Biochemist: The target is a YolD-like family protein from Bacillus, and the antibody lies across a surface built from one face of a helix, a neighbouring stretch of strand and the loops beside them. Much of that surface is greasy or aromatic, with a few charged side chains around it. I'll number each chain sequentially as shown, so these are not standard antibody numbers. Here are the sequences.

Target: MLPEHVARLNPIIDEQQAEEFEAAIAYAMSVNKPLIFSIYESGVVNQLKGFTQYINYEKKMLHIKELSDDIHFVLLDDIVGVSYD

Starting antibody, VH and VL: VH: QVQLVQSGAEVKKPGSSVKVSCKASGGIFNNLGISWVRQAPGQGLEWMGGIFPFFRKKNYAQKFQGRVTITADESTSTAYMELSSLRSEDTAVYYCARLDNNDDSHSSSNDNFGSIWGQGTTVTVSS VL: QSALTQPASVSASPGQSITISCTGTSSDDGDFDYLSWYQQHPGKAPKLLIFDYFHLASGVSHRFSGSKSGNTASLTISGLQAEDEADYYCSSLDYGLVEVFGTGTKVTVL

Computed backbone of the complex, before any changes:
Amino acid sequence: MLPEHVARLNPIIDEQQAEEFEAAIAYAMSVNKPLIFSIYESGVVNQLKGFTQYINYEKKMLHIKELSDDIHFVLLDDIVGVSYD
Amino acid sequence: QVQLVQSGAEVKKPGSSVKVSCKASGGIFNNLGISWVRQAPGQGLEWMGGIFPFFRKKNYAQKFQGRVTITADESTSTAYMELSSLRSEDTAVYYCARLDNNDDSHSSSNDNFGSIWGQGTTVTVSS
Amino acid sequence: QSALTQPASVSASPGQSITISCTGTSSDDGDFDYLSWYQQHPGKAPKLLIFDYFHLASGVSHRFSGSKSGNTASLTISGLQAEDEADYYCSSLDYGLVEVFGTGTKVTVL
Repeated sequence: MLPEHVARLNPIIDEQQAEEFEAAIAYAMSVNKPLIFSIYESGVVNQLKGFTQYINYEKKMLHIKELSDDIHFVLLDDIVGVSYD
Repeated sequence: QVQLVQSGAEVKKPGSSVKVSCKASGGIFNNLGISWVRQAPGQGLEWMGGIFPFFRKKNYAQKFQGRVTITADESTSTAYMELSSLRSEDTAVYYCARLDNNDDSHSSSNDNFGSIWGQGTTVTVSS
Repeated sequence: QSALTQPASVSASPGQSITISCTGTSSDDGDFDYLSWYQQHPGKAPKLLIFDYFHLASGVSHRFSGSKSGNTASLTISGLQAEDEADYYCSSLDYGLVEVFGTGTKVTVL
């Protein structure tokens, strides 16, 4: 069970970080390469490595495919980190 | 399958502006990186700039900074490139191109990766 | 912006192999660098041959191959055919979505 103070902390990304994440996502989609995403979900930050195959415009939701071919649906607003592999 | 269809040929006078359109069909426009490339007669390919519509990310080649404006209209799936203060050396064929996989941006397979180019738009700048 | 230098022209007889170099300046290394090769016949839009240094685009003959060594990428055309007579360009895309085309190489089939 995670500590309660971790569950109550919502990471706040600033405008510069958001712009960096968006640039990385746009680049990786353009060149078809995977990214390592840090995703805040239910008070926990988890990492996901995968390809962004599609962005749902209305929901602002990424469809991220892992190397295992499993597909995850991730809200853009839940992403708190993006790095290149 | 994604197709990029560009507006027709234009003849312009020096000092004027031209706006070329690039309409995407058969794909998901917001997820497309669109690049603008020109080619003067007998010359090589020259990148002008690009846009990723979903994130509204725009980049321009330094040579064209201040003269080029690239925009996108998601409701019509159309990208635009406008070049101002035209000179005779701006006479060229102007292309739009998509740089990601085929018309299926959901694919992570390298076997399906390819680029799609518009048919080109000839712009002639003469007095 | 980076520059990508190619030889101006290359020629060979049918059935031979040729290699076209594409040499960048100092910053084209690492797994997230991206380099492509295009073929262009007169009056036509460019056609993608190779992406990400090594990978054949859909529908492209296996006579085409790409390689990389240091700051130089190479396109090899084996079993040269008349229809391979065209202009060839390398192109890079950096992390800022800035694209650069090479100077271009005219291939002549003798």

Structural biologist: In the starting model, VH covers the target's helix residues E22, A23, I25, A26 and M29, and reaches the strand at Q53, Y54 and I55. VL sits over Y27, V31 and K33, where the helix runs into a loop. One caution covers all that follows: both the structures and the binding outcomes are computer estimates drawn from predicted interfaces, and nobody has measured them.

Biochemist: Take that antibody as the baseline. The first variant has two mutations, VH F54→L in CDR-H2 and VL L97→V in CDR-L3. Both swap one hydrophobic side chain for a smaller one. What happens?

Structural biologist: Predicted affinity is far lower, so the baseline stays. F54 lies against the target's I55, Y57 and K60, and L97 against A26 and Y27. With both replaced, the model no longer settles on a trustworthy pose, so there are no new contacts to read. Lost bulk is a reasonable suspicion, but this pair can't say which position matters more.

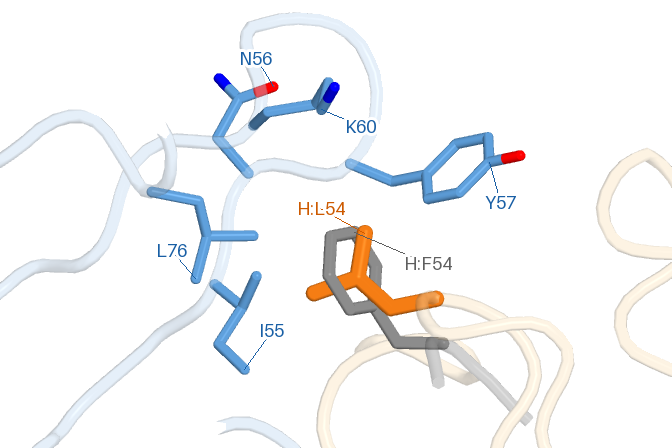
VH F54→L near target residues I55, Y57 and K60, with the old side chain in gray, the new one in orange and the target in blue. These views use one predicted model apiece and draw its polar contacts as dashes; the text goes by what most predictions agree on, which may be fewer bonds.

Biochemist: Now two mutations in VL: Y34→L in CDR-L1 and D52→P in CDR-L2. One removes an aromatic ring, the other a negative charge.

Structural biologist: By the model, this variant is far less likely to bind, and the baseline is unchanged. Y34 rests on the target's V31, while D52 forms a salt bridge with K33. The variant again has no dependable pose. Proline can't pair with a lysine, which may be part of the cost, but the two effects are not separated here.

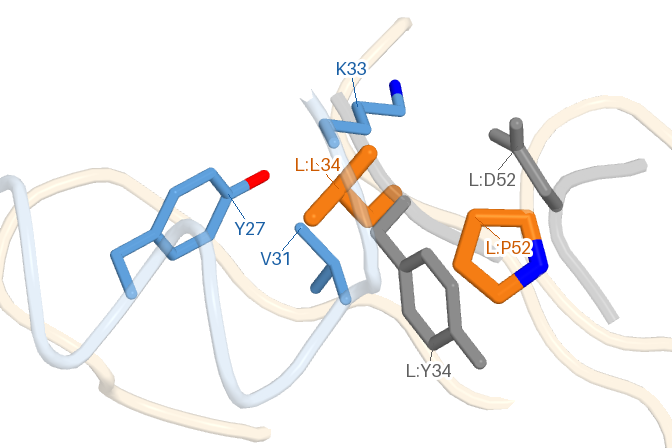
VL Y34→L and D52→P laid onto the earlier design's pose, near target residues Y27, V31 and K33.

Biochemist: Then consider D52 alone, with VL D52→Y. Tyrosine is large and could still cover a lysine.

Structural biologist: It is expected to be a weaker binder, so D52 stays. The tyrosine does lie against K33, but the salt bridge is gone. Elsewhere, VH L99 gains contact with S30, and the backbone of VH S107 hydrogen-bonds to K65. Those gains evidently don't make up the difference. The likely reason is charge: K33 is better matched by an acid than by a neutral ring.

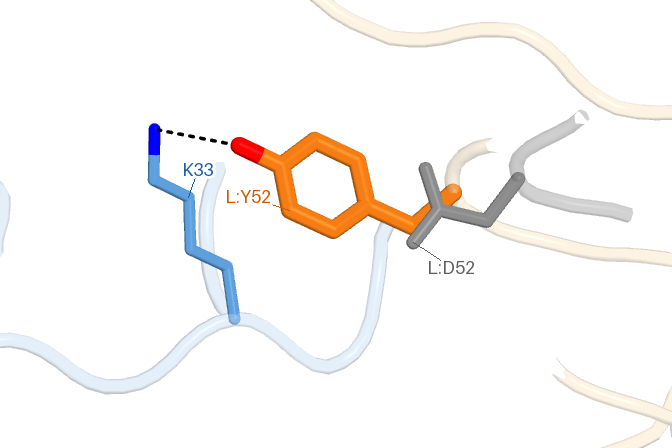
VL D52→Y beside target residue K33.

Biochemist: Over to VH, and F55→L in CDR-H2. It stays hydrophobic but loses the ring.

Structural biologist: The variant is inferior by the score, and the baseline keeps F55. Phenylalanine touches E22, I25, A26, I55 and L76, bridging helix and strand. Leucine keeps the helix contacts with E22, I25 and A26 but loses I55 and L76. The smaller side chain probably fills less of that hydrophobic patch.

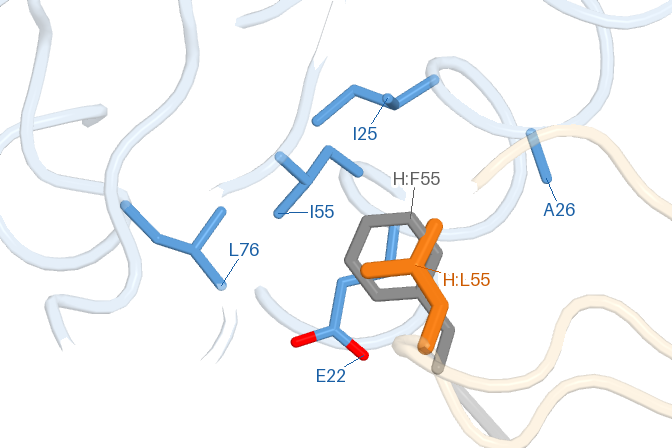
VH F55→L near target residues E22, I25, A26, I55 and L76.

Biochemist: Next, a pair of arginines: VH S109→R in CDR-H3 and VL Y34→R in CDR-L1.

Structural biologist: Predicted affinity is lower, and neither mutation is kept. S109 has no lasting contact in the baseline, and its arginine only grazes N32. At position 34, tyrosine's firm contact with V31 becomes a faint one with Y27 and V31. A charged side chain is a doubtful match for a valine, though the pair leaves the blame undivided.

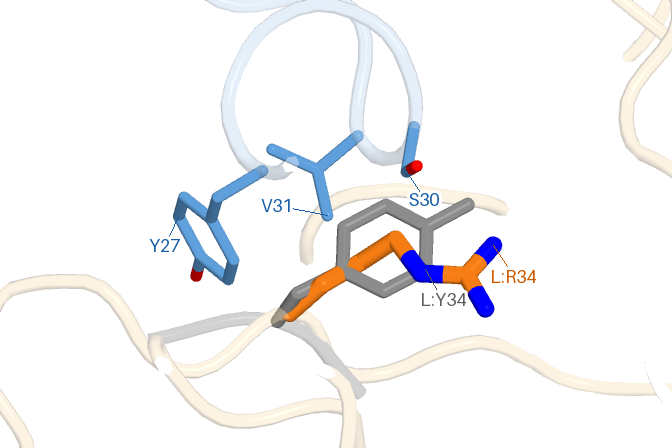
VL Y34→R near target residues Y27, S30 and V31.

Biochemist: VL L97→V appeared earlier with a partner. What does it do alone?

Structural biologist: Alone, it is still expected to be a far weaker binder, so L97 remains. Leucine sits on A26 and Y27, and with valine the model again loses a reliable pose. This tells us that L97→V is enough by itself for a large predicted loss, and that the earlier pair says little about F54. Valine's shorter side chain may fill the site less well, but the contacts can't confirm it.

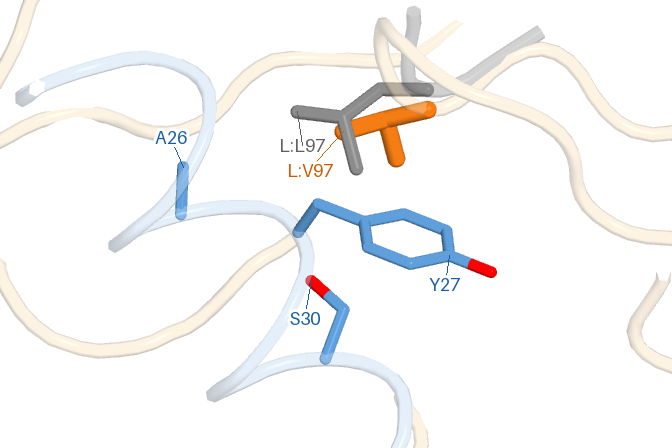
VL L97→V near target residues A26, Y27 and S30.

Biochemist: And VL L97→P, at the same place?

Structural biologist: This one is less likely to bind, by the model, though the drop is not as steep as with valine. The baseline holds. No trustworthy pose emerges here either, so the contacts don't explain why proline fares less badly. Both replacements are smaller than leucine, and both lose ground.

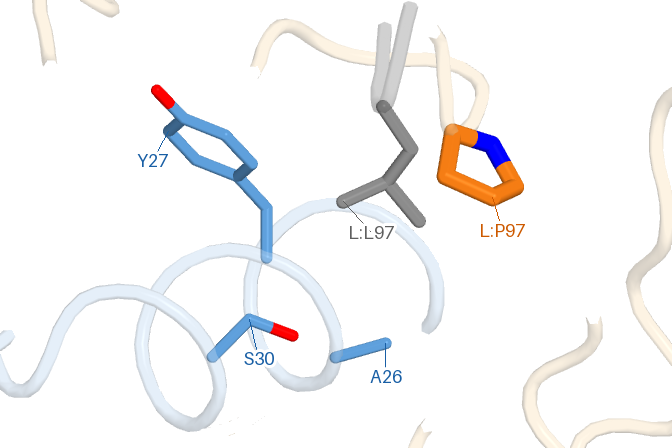
VL L97→P near target residues A26, Y27 and S30.

Biochemist: VL D31→T, in CDR-L1, trades a negative charge for a small polar side chain.

Structural biologist: Predicted affinity is about the same, and the baseline is not replaced. Neither the aspartate nor the threonine makes a steady contact with the target. That fits a position with little part in the interface.

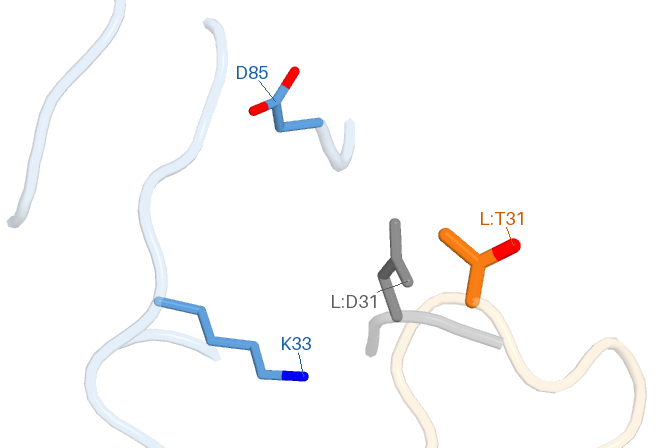
VL D31→T, with target residues K33 and D85 drawn.

Biochemist: VH S107→K, in CDR-H3, puts a long, positively charged side chain in place of a small one.

Structural biologist: By the score it is neither superior nor inferior to any real degree, so S107 stays. The serine has no steady contact in the baseline, and the lysine just brushes N32. A contact that slight probably adds little.

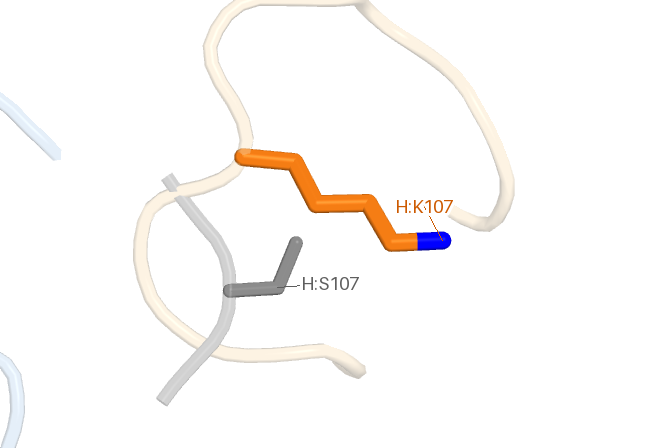
VH S107→K, with the old binder laid onto the new pose and no target residue close enough to be drawn.

Biochemist: VH K57→I, in CDR-H2, goes the other way, from charged to hydrophobic.

Structural biologist: It is expected to be a stronger binder, and it becomes the baseline. That is not obvious from the contacts. K57 hydrogen-bonds to the backbone of E19 and touches E22 and A23, whereas I57 keeps only A23. Meanwhile VH F113 gains contact with V31. A hydrophobic side chain may suit A23 better, but the contacts alone don't account for the gain.

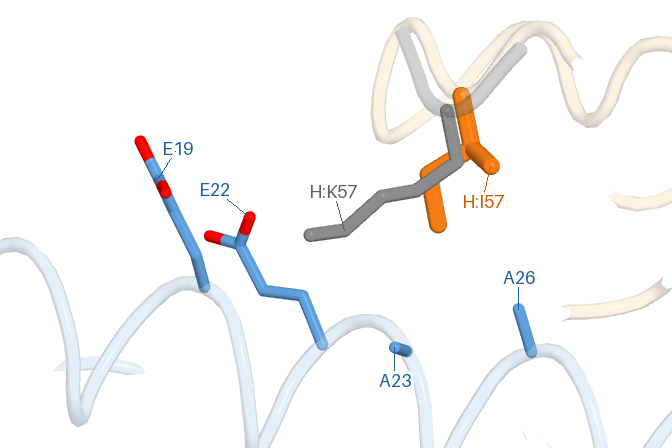
VH K57→I near target residues E19, E22, A23 and A26.

Biochemist: With I57 in place, try VH F113→L in CDR-H3 together with VL L97→G in CDR-L3.

Structural biologist: Predicted affinity falls, and both mutations are dropped. In the new baseline F113 rests on V31 and N32, while L97 touches Y27. Leucine at 113 makes only a faint contact with N32, and glycine at 97 makes none that lasts. VH N110 gains contact with N32, and the VL L93 backbone hydrogen-bonds to Y27. Lost hydrophobic bulk at both sites is the plausible cause, in unknown shares.

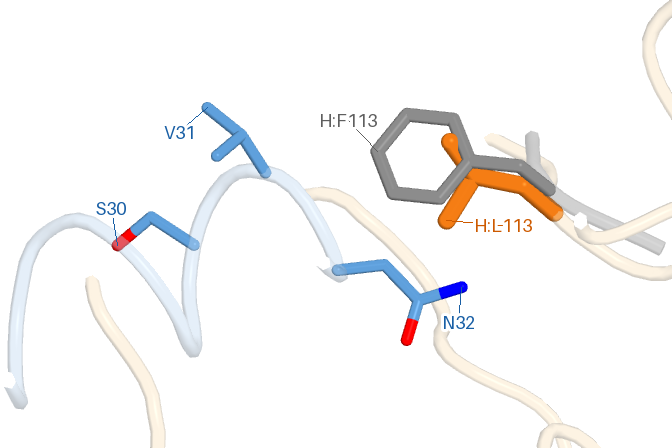
VH F113→L near target residues S30, V31 and N32.

Biochemist: What about a larger side chain at 97? This variant has VL L97→F, along with VH I57→K, which restores the original lysine.

Structural biologist: The model makes it far less likely to bind, so I57 and L97 both stay. F97 touches A26 as well as Y27, K57 still reaches A23, and the L93 backbone again bonds to Y27. On paper, the contacts look no poorer, so they don't explain the fall. Undoing K57→I would be expected to cost something, but how much belongs to F97 is unknown.

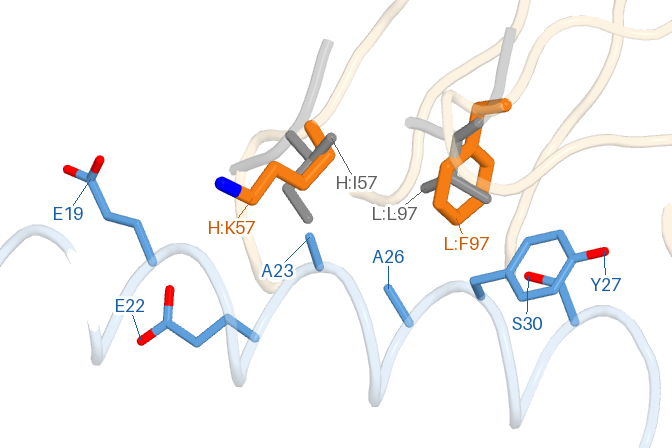
VL L97→F and VH I57→K, with target residues E22, A23, A26 and Y27 among those drawn.

Biochemist: Two more in VL: D33→R in CDR-L1 and Y95→L in CDR-L3.

Structural biologist: This variant is inferior by the score and is set aside. D33 has only a slight contact with Y27, and R33 has no steady one. L95 still covers Y27 and Y84, just as Y95 does. One possible reason is that the arginine puts positive charge in the neighbourhood of the target's K33, but the two mutations are not tested apart.

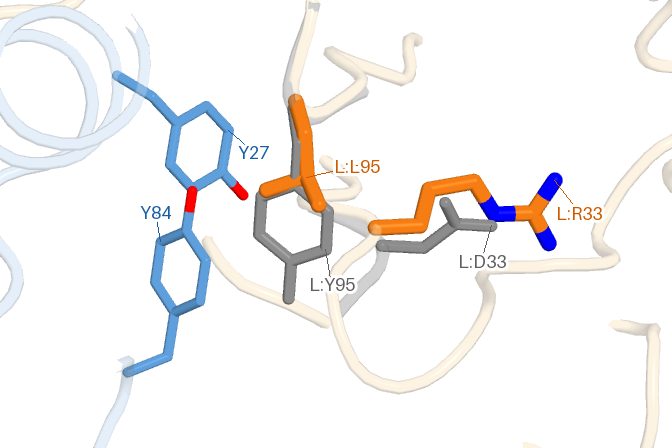
VL Y95→L and D33→R near target residues Y27 and Y84.

Biochemist: VH G33→Y, in CDR-H1, replaces the smallest residue with a large aromatic one.

Structural biologist: The variant is superior by the score, and Y33 joins I57 in the baseline. G33 has no steady contact, and Y33 itself only skims S30. VH H106 also gains contact with F51. The added ring may help settle the loops around it, but these modest changes don't fully explain the result.

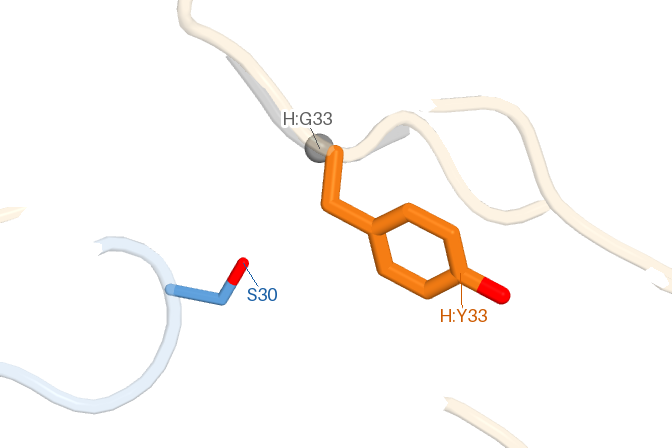
VH G33→Y beside target residue S30.

Biochemist: Now VH N30→S in CDR-H1 with VL Y34→F in CDR-L1. The second takes only a hydroxyl off the ring.

Structural biologist: Predicted affinity is higher, and both mutations enter the baseline. N30 made slight contact with I55 and Y57, and S30 holds no steady contact. Y34 touched V31 alone, while F34 covers Y27, V31 and K33. The backbone of VH S107 also hydrogen-bonds to N32. A less polar ring plausibly suits this patch, but the pair was never split, so the gain can't be assigned to F34 alone.

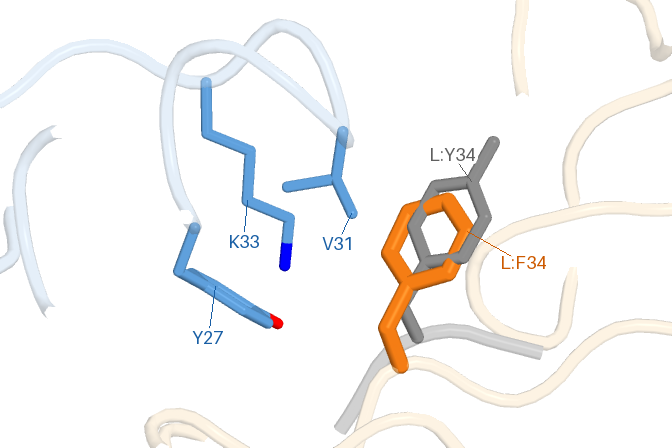
VL Y34→F near target residues Y27, V31 and K33.

Biochemist: And VL Y95→P, in CDR-L3, against that baseline?

Structural biologist: It is expected to bind about as well, with no clear change, so Y95 stays. P95 still covers Y27 and Y84, and VL F32 gains contact with Y84. In exchange, the S107 bond to N32 and F34's contact with K33 disappear. The gains and losses may roughly cancel.

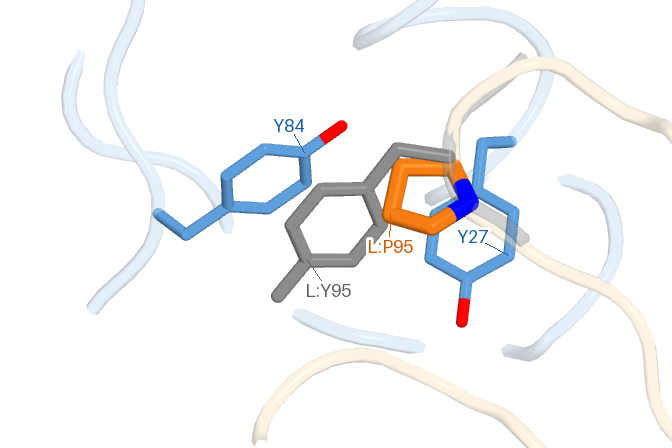
VL Y95→P near target residues Y27 and Y84.

Biochemist: So which design stands at the end?

Structural biologist: The one carrying VH N30→S, G33→Y and K57→I with VL Y34→F. Its predicted affinity is far higher than the starting antibody's, and its modelled interface is confident.

Final antibody, VH and VL: VH: QVQLVQSGAEVKKPGSSVKVSCKASGGIFSNLYISWVRQAPGQGLEWMGGIFPFFRIKNYAQKFQGRVTITADESTSTAYMELSSLRSEDTAVYYCARLDNNDDSHSSSNDNFGSIWGQGTTVTVSS VL: QSALTQPASVSASPGQSITISCTGTSSDDGDFDFLSWYQQHPGKAPKLLIFDYFHLASGVSHRFSGSKSGNTASLTISGLQAEDEADYYCSSLDYGLVEVFGTGTKVTVL

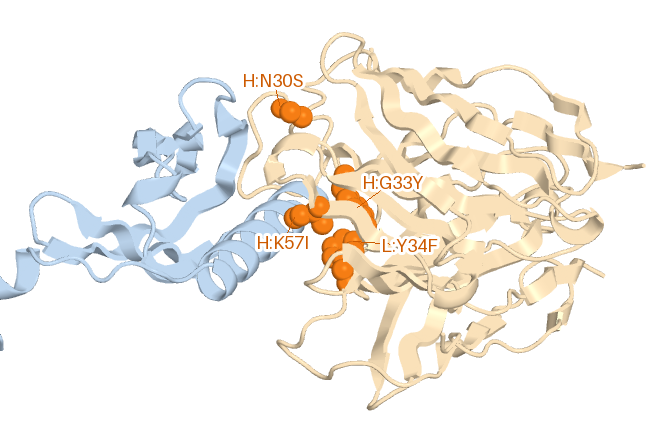
The whole final complex, with the target in pale blue, the binder in pale orange and the side chains that differ from the start as orange spheres.

Biochemist: What, then, does this target want from a binder?

Structural biologist: The predictions favor a hydrophobic core with a well-placed negative charge at its edge. In VH, position 55 wants a phenylalanine that spans the helix and strand, touching A26, I55 and L76; leucine falls short. Position 57, over A23, favors isoleucine over lysine.

In VL, position 52 wants an acid to pair with K33, since tyrosine covers the lysine but scores lower. Position 97 wants leucine. Valine and proline each lose ground alone, while glycine and phenylalanine appear only in losing pairs. Position 34 seems to favor an aromatic ring over Y27 and V31, with phenylalanine promising, though every test there came with a partner.

Tyrosine at VH 33 is favored for reasons the contacts only partly show. F113 in VH looks worth keeping, but its leucine variant was also paired. VL 95 accepts proline, and VL 31 and VH 107 tolerated the single changes tried, so they offer more freedom.

What to avoid is trimming the hydrophobic side chains at VH 55 and VL 97, or giving up the acid facing K33. Be wary, too, of arginine at VL 33 or 34, though neither was tested alone. And a new contact is not a gain in itself: several variants pick one up and are still predicted to bind less well.